# Tuning an antibody Fv against an arginine transporter

The target is an arginine transporter from Alphaproteobacteria.

Target sequence: MKTFAFAAALAVFSVPVIEAHAGPIESACLRSDRPGASRGLCGCIQNAADLTLTRGDQKQAARFFRDPHEAQEVRQSDRRRDAAFWERYRRFGATAEAFCS

Starting Fv, numbered sequentially along each chain: VH: QVQLVQSGAEVKKPGASVKVSCKASGYTTSLASIHWVRQAPGQGLEWMGYIVMHNGETKYHQNFKDRVTMTRDTSISTAYMELSRLRSDDTAVYYCARGDWFGGGSPGFDYWGQGTTVTVSS VL: DIVMSQSPSSLSASVGDRVTITCKSSQSLLYSRNGYYRLAWYQQKPGKSPKLLIYWAKFLQSGVPDRFSGSGSGTDFTLTISSLQPEDFATYYCQQFGSGTTFGQGTKLEIK

Predicted starting complex, target first:
Amino acid sequence: MKTFAFAAALAVFSVPVIEAHAGPIESACLRSDRPGASRGLCGCIQNAADLTLTRGDQKQAARFFRDPHEAQEVRQSDRRRDAAFWERYRRFGATAEAFCS
Amino acid sequence: QVQLVQSGAEVKKPGASVKVSCKASGYTTSLASIHWVRQAPGQGLEWMGYIVMHNGETKYHQNFKDRVTMTRDTSISTAYMELSRLRSDDTAVYYCARGDWFGGGSPGFDYWGQGTTVTVSS
Amino acid sequence: DIVMSQSPSSLSASVGDRVTITCKSSQSLLYSRNGYYRLAWYQQKPGKSPKLLIYWAKFLQSGVPDRFSGSGSGTDFTLTISSLQPEDFATYYCQQFGSGTTFGQGTKLEIK
Repeated sequence: MKTFAFAAALAVFSVPVIEAHAGPIESACLRSDRPGASRGLCGCIQNAADLTLTRGDQKQAARFFRDPHEAQEVRQSDRRRDAAFWERYRRFGATAEAFCS
Repeated sequence: QVQLVQSGAEVKKPGASVKVSCKASGYTTSLASIHWVRQAPGQGLEWMGYIVMHNGETKYHQNFKDRVTMTRDTSISTAYMELSRLRSDDTAVYYCARGDWFGGGSPGFDYWGQGTTVTVSS
Repeated sequence: DIVMSQSPSSLSASVGDRVTITCKSSQSLLYSRNGYYRLAWYQQKPGKSPKLLIYWAKFLQSGVPDRFSGSGSGTDFTLTISSLQPEDFATYYCQQFGSGTTFGQGTKLEIK
């Protein structure tokens, strides 16, 4: 009679936790030196961005965390594309203030 | 459109405390830091510290760390600065100022309160 | 603290003059993440709150006349008024925001 020793293999189920990657706004916010930047706040700001900005818009807005002068250039631009983006960006800002206060 | 409105002038005796308020209007300041800066008569500007409106995080200048407390009430968009154990050399105008935190603004103090005169005399 | 030294402490000038005020920091104000310098300039009139003029050493704040300009790098910075106007007589402060916050001692600009 041969007894088989059953080695219990720990079946670590790597259930892929399908989470959205940190979006460009959240990532830029967390890397900033701004007072109060935190995982909670930056995640909340990303949620506001998801409601108000396209992904392309979010990449442009993310640059403003590092380069605030680029934001001033876009705000003051006479180009129709920049004016349209700036209106969406202002709505994003208002949404973030409403959600994340 | 953003406006910071501070509480009125105060006269205090040495050893007392003073609490100055700074109310933001025009839109919310929940994403902004509020800084406190004082100016003694005929002197320059002296930074005291800041509070982050959304979470209450503070940073104090070392010279004030033991005597200053900064708080806020987000329901009325108001920041407070309390300075204890007042001395005659605490006589100054106390300003609140907003650092533009949200994206597209400047990194300097773009909005200032009107100032609150605090006089400390025996 | 980073020490900020302004020069001159005061000056007299006439309307129409070109005016230069300097500010030196005890350490570099370079912010390596964007290549700009962590320096601002303010104007203050008697009995009034300071007003932001220049941010990141060289960019003009919205609503500020373009006769104001900022320049400099490293530890040496300059505010220039290209053609002085009557409303420009005030005290001017530089501010570093790289390590805590420190103001220069101020430069009083008076009418000659």

Every structure and every verdict on binding here comes from prediction, not measurement.

## CDR-H1 and CDR-L1

The first candidate carries VH L31E in CDR-H1, and it ranks worse than the starting design. VH Leu31 rests against the target's Leu41, Ala96 and Glu97, whereas the glutamate version cannot be placed on the target with confidence. A negative charge is probably unwelcome beside two nonpolar side chains and another acid.

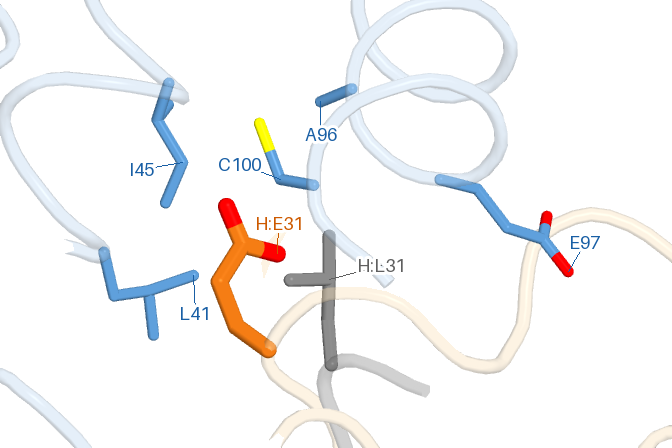
VH L31E near target Leu41, Ala96 and Glu97, with the old side chain in gray, the new one in orange and target residues in blue. In every panel, a dashed line is a polar contact in that particular model; some don't hold up in repeat predictions, and the text doesn't count them.

In CDR-L1, the swap VL R33Y is favored by the calculation. The arginine forms a salt bridge with target Asp33 and a hydrogen bond to the backbone of target Arg31. Tyrosine instead lies against the target's Arg31, Ser32 and Arg66, bonds to the Ala28 backbone, and uses its own backbone to bond to Arg66. Nearby, VL Tyr31 moves its hydrogen bond from the side chain of target Asp33 to the backbone. The ring's broad contact seems to outweigh the lost charge pair, and this candidate becomes the current lead.

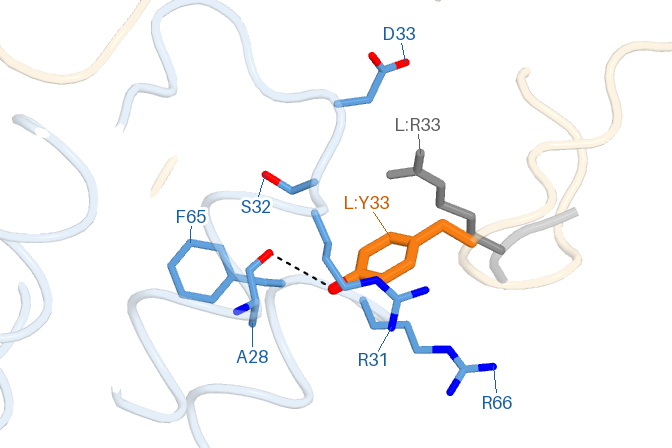
VL R33Y with target Ala28, Arg31, Ser32, Asp33 and Arg66.

With VH S30R in CDR-H1, predicted affinity increases sharply. Serine hydrogen-bonds to target Glu97 through both backbone and side chain. Arginine keeps the backbone bond and lies against Glu97, while VL Tyr31 recovers its bond to the side chain of target Asp33. A long, positive side chain plausibly suits this acidic spot, although no salt bridge is modelled. The swap joins the current lead.

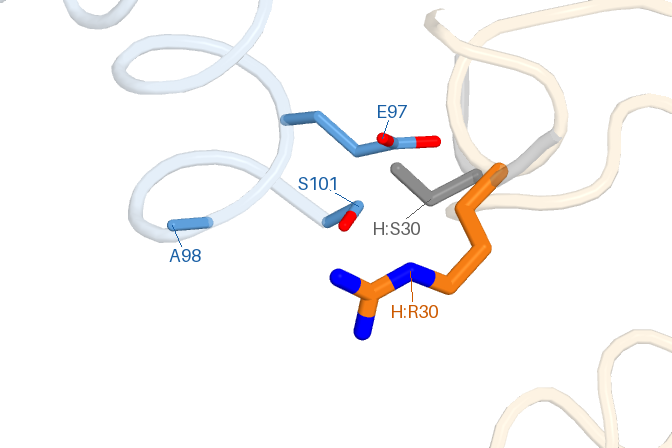
VH S30R beside target Glu97, Ala98 and Ser101.

## CDR-H3 and CDR-H1

Next comes VH W101Q in CDR-H3, which is strongly disfavored by the calculation. Tryptophan nestles among the target's Cys29, Arg34, Ala37, Leu41 and Ile45 and donates a hydrogen bond to the Pro35 backbone. Glutamine retains only the bond from its own backbone to target Arg34. A small polar amide probably cannot replace an indole on this largely hydrophobic surface, and a new contact between VH Arg30 and target Ser101 does not compensate.

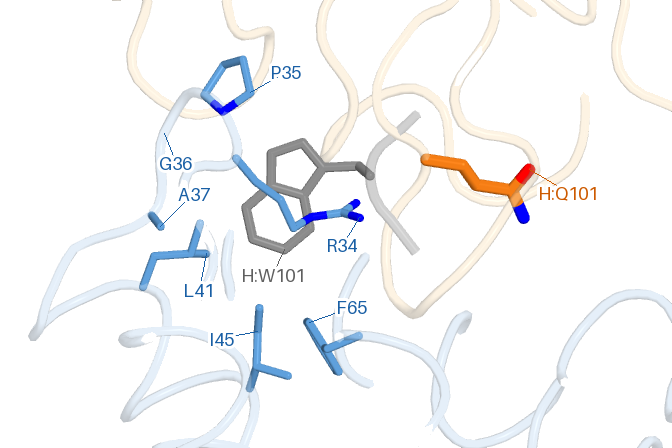
VH W101Q among target Arg34, Pro35, Ala37, Leu41 and Ile45.

Back in CDR-H1, VH R30T ranks far worse than the current lead. Threonine touches target Glu97 and Ser101 but lacks the backbone hydrogen bond to Glu97 that both serine and arginine make. VH Thr28 also loses contact with target Gly93, and VL Tyr31 loses its bond to the side chain of target Asp33. Threonine branches close to the backbone, which may disturb the way this loop sits.

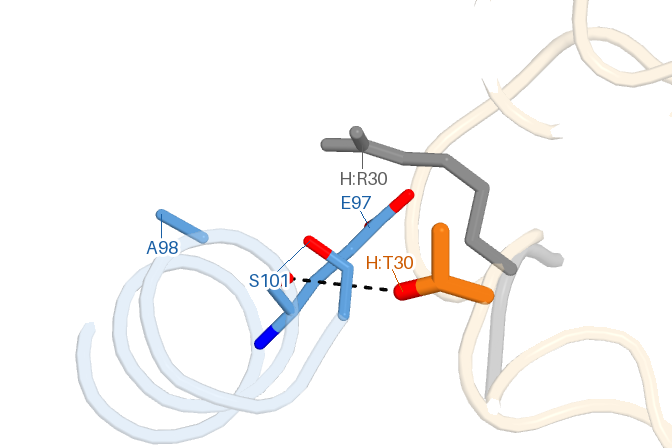
VH R30T beside target Glu97, Ala98 and Ser101.

## CDR-L2 and CDR-H3

VL F59Y, in CDR-L2, is expected to reduce affinity. Both rings lean on target His69, and no other contact changes, so the contacts do not explain the cost of the added hydroxyl. Phenylalanine stays.

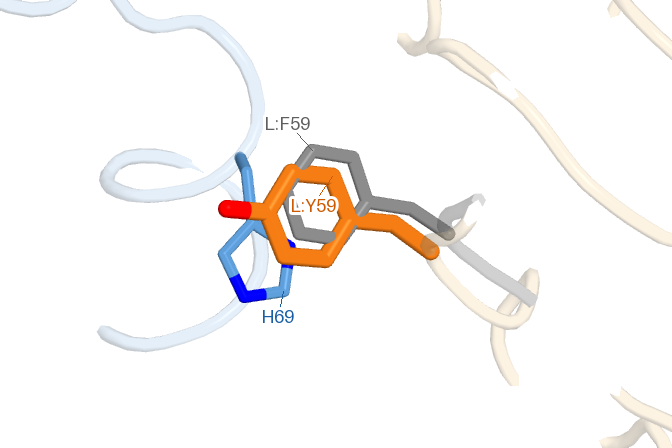
VL F59Y next to target His69.

The CDR-H3 swap VH W101E is computed to be highly unfavorable. All of tryptophan's contacts vanish, including those with target Leu41 and Ile45, and glutamate instead forms a salt bridge with target Arg75 in a different pose. As with glutamine, the likely problem is the loss of a large hydrophobic anchor, for which a charge pair elsewhere is a poor substitute.

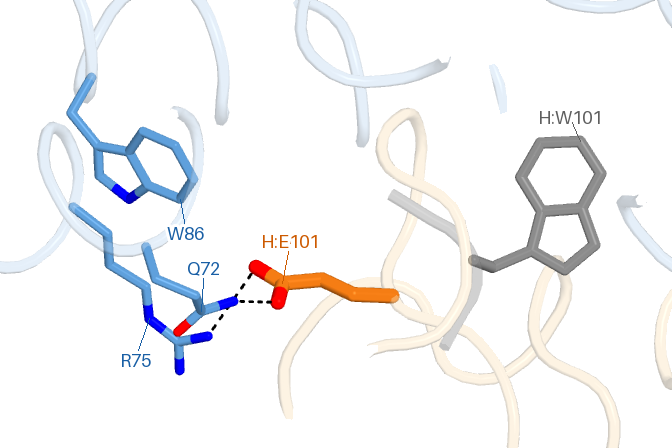
VH W101E, with the old binder laid onto the new pose, near target Gln72, Arg75 and Trp86.

## CDR-H1 along target Glu97

VH T29S leaves predicted affinity essentially unchanged. Threonine and serine both hydrogen-bond to target Glu97 through their backbone, so the missing methyl group appears to matter little. The current lead keeps threonine.

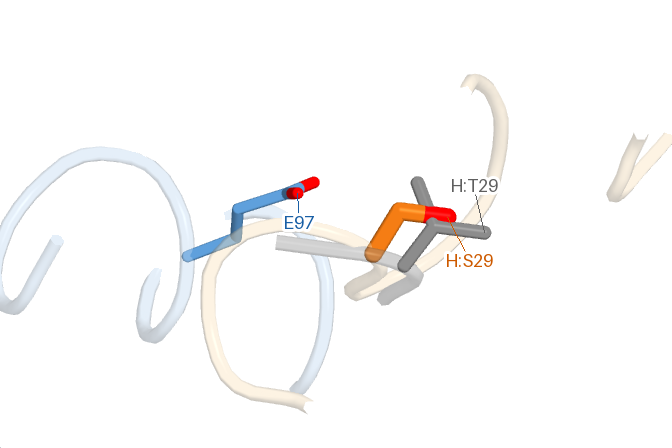
VH T29S next to target Glu97.

One position earlier, VH T28N ranks worse. Threonine sits against target Gly93 and makes a backbone hydrogen bond to target Glu97, while asparagine only grazes Glu97. VH Tyr27 also lets go of Gly93, and VL Tyr31 loses its bond to the side chain of target Asp33. Glycine leaves the target helix open to a close approach, which compact threonine may exploit better than the more polar asparagine.

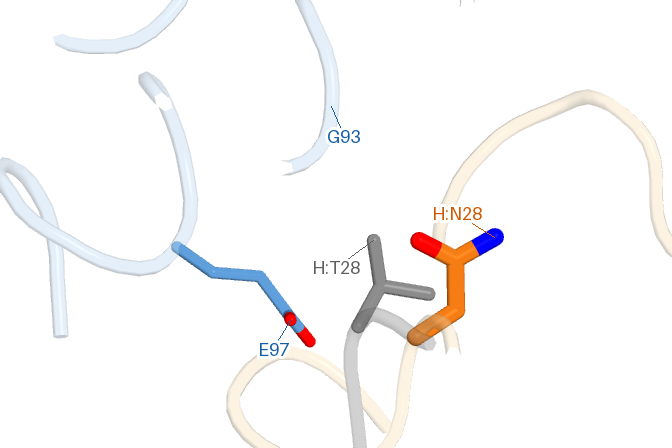
VH T28N with target Gly93 and Glu97.

## CDR-L2 at target Pro68 and His69

The candidate with VL W56Y is expected to enhance affinity. Tyrosine rests on target Pro68 just as tryptophan does, and the differences lie elsewhere. The backbone of VH Gly105 gains a hydrogen bond to target Gln72, while VH Leu31 and VH Val52 lose touch with target Cys100 and Gly36, respectively. The smaller ring may let CDR-H3 settle more comfortably. This swap is carried into the current lead.

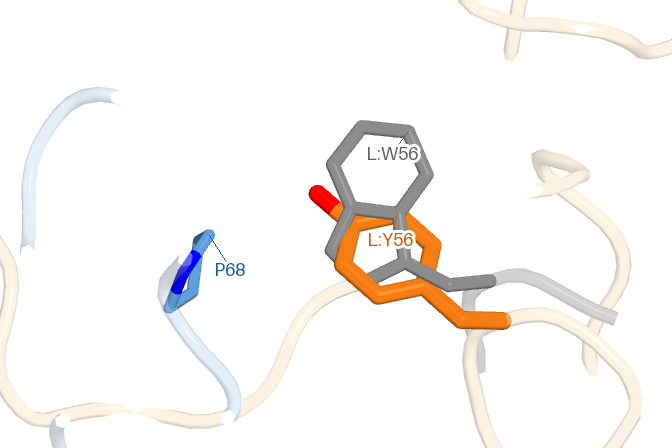
VL W56Y against target Pro68.

At the same position, VL Y56F ranks about level with the current lead. The ring still meets target Pro68, while VH Leu31 picks up target Cys100 and VH Phe102 picks up target Ile45. This suggests that ring size matters more here than the hydroxyl. Tyrosine is retained.

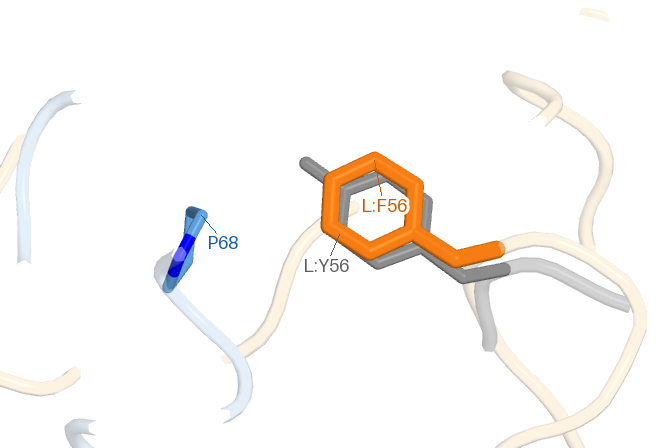
VL Y56F against target Pro68.

With VL F59L, predicted affinity decreases steeply. Leucine still touches target His69, but target Gln72 changes partners: it loses hydrogen bonds to the backbones of VH Gly104 and Gly105 and gains them with VH Ser106 and VL Tyr55. A flat aromatic ring may fit the histidine better than a branched side chain does, and may indirectly help keep CDR-H3 in place.

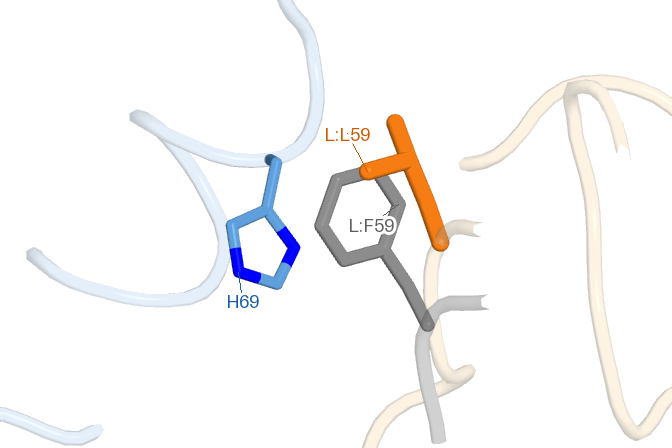
VL F59L next to target His69.

## CDR-H2 and CDR-H1

In CDR-H2, VH E57D is computed to be roughly neutral. Glutamate reaches the backbone of target Gly36 with a hydrogen bond, whereas the shorter aspartate only brushes that residue. VH His54 also loses contact with target Ser101. Neither interaction seems to contribute much, and the current lead keeps glutamate.

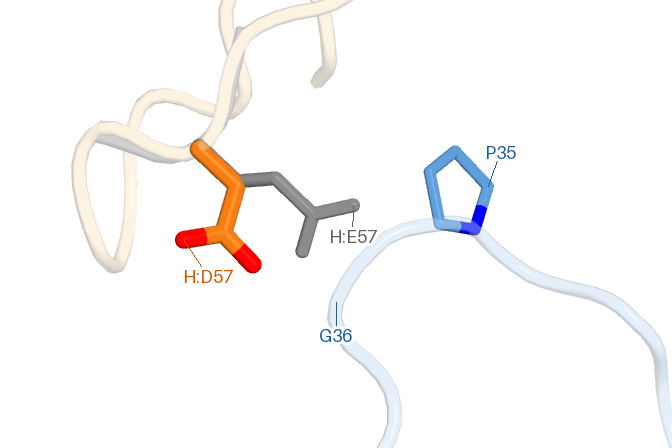
VH E57D near target Pro35 and Gly36.

The CDR-H1 swap VH L31V ranks far worse. Leucine spans the target's Ala96, Glu97 and Ser101; valine instead touches target Cys100 and makes a backbone bond to Glu97. Along the loop, VH Tyr27 loses its hold on target Tyr89 and Arg90, and VH Thr28 leaves target Gly93. New contacts from VH Val52 and VL Tyr31 do not make up the difference. Taken with the glutamate result, this suggests that the position needs both leucine's reach and its nonpolar character.

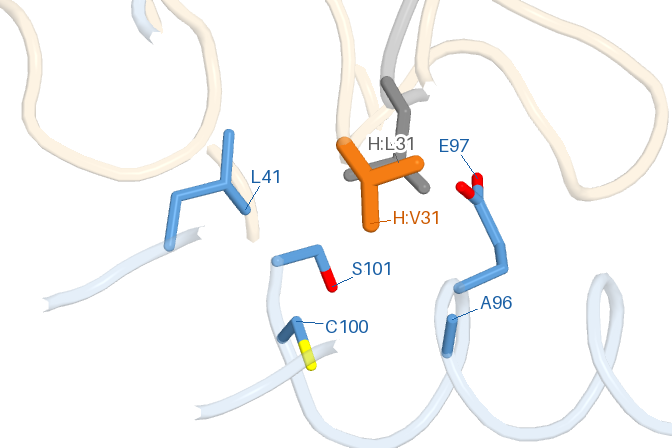
VH L31V among target Leu41, Ala96, Glu97, Cys100 and Ser101.

For VH Y50F in CDR-H2, the calculation shows no clear preference. Either ring lies against target Pro35, and the hydroxyl makes no hydrogen bond to the target, which may be why it is dispensable. Tyrosine stays.

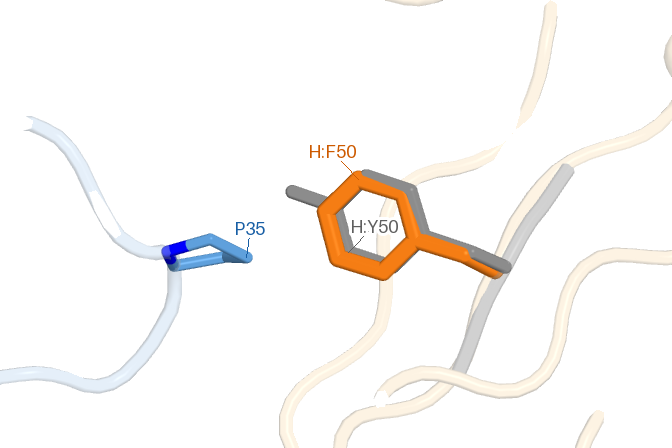
VH Y50F against target Pro35.

## CDR-H3 and CDR-L2 around target Pro68

VH P107Y, in CDR-H3, is disfavored by the calculation. Tyrosine preserves proline's contact with target Pro68, but VH Gly104 and Gly105 lose their backbone bonds to target Gln72. VH Trp101 trades its packing against target Pro35 for target Phe65, while VH Ser33 and Val52 gain contacts with target Pro35 and Gly36. Proline's rigid ring probably helps hold the glycine-rich loop in a shape that meets Gln72.

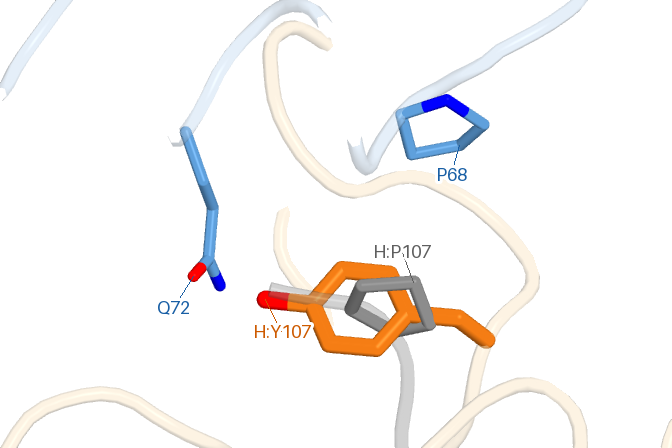
VH P107Y with target Pro68 and Gln72.

VL F59Y returns, now alongside VL Tyr56, and ranks about the same as the current lead. Once again both rings touch target His69. The earlier penalty arose alongside VL Trp56, so the neighboring residue may matter, though the contacts do not show how. Phenylalanine is kept.

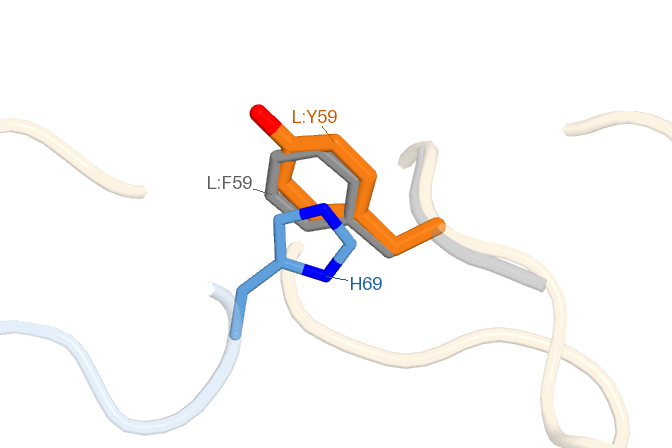
VL F59Y beside target His69.

## The whole interface

The best design combines VH S30R with VL R33Y/W56Y. It ranks far better than the start, and its interface is predicted with confidence.

Final sequence: VH: QVQLVQSGAEVKKPGASVKVSCKASGYTTRLASIHWVRQAPGQGLEWMGYIVMHNGETKYHQNFKDRVTMTRDTSISTAYMELSRLRSDDTAVYYCARGDWFGGGSPGFDYWGQGTTVTVSS VL: DIVMSQSPSSLSASVGDRVTITCKSSQSLLYSYNGYYRLAWYQQKPGKSPKLLIYYAKFLQSGVPDRFSGSGSGTDFTLTISSLQPEDFATYYCQQFGSGTTFGQGTKLEIK

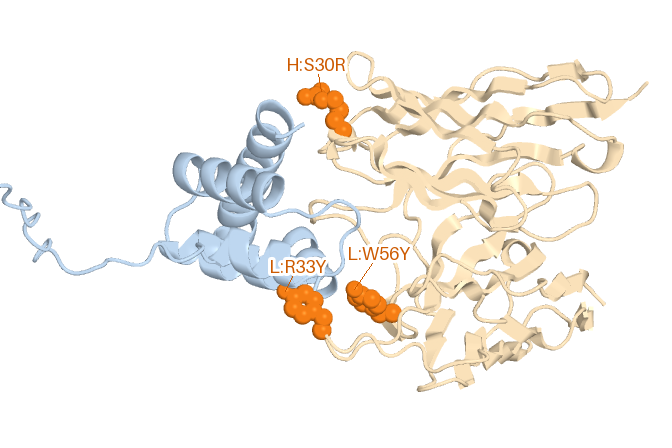
The final complex, with the target in pale blue, the binder in pale orange and the side chains changed by VH S30R and VL R33Y/W56Y as orange spheres.

## What this target wants from a binder

In CDR-H3, the predictions favor tryptophan at VH 101, covering the hydrophobic surface around target Ala37, Leu41 and Ile45. They also favor proline at VH 107, with the nearby glycines offering their backbones to target Gln72. CDR-H1 follows the target helix that bears Gly93 and Glu97, bonding to Glu97 through its backbone. Of the residues tried, it ranks best with compact threonine at VH 28, long, positive arginine at VH 30 and nonpolar leucine at VH 31.

On the light chain, the predictions favor aromatic rings: tyrosine at VL 33 against target Arg31, Ser32 and Arg66, tyrosine or phenylalanine at VL 56 on target Pro68, and phenylalanine at VL 59 on target His69. Conservative swaps at VH 29, 50 and 57 make little computed difference.

The calculations argue against glutamine or glutamate at VH 101, threonine at VH 30, an acid or a shorter branched side chain at VH 31, and leucine at VL 59. Swaps that break the backbone bonds to target Glu97 or Gln72 consistently rank worse, even when they add contacts elsewhere.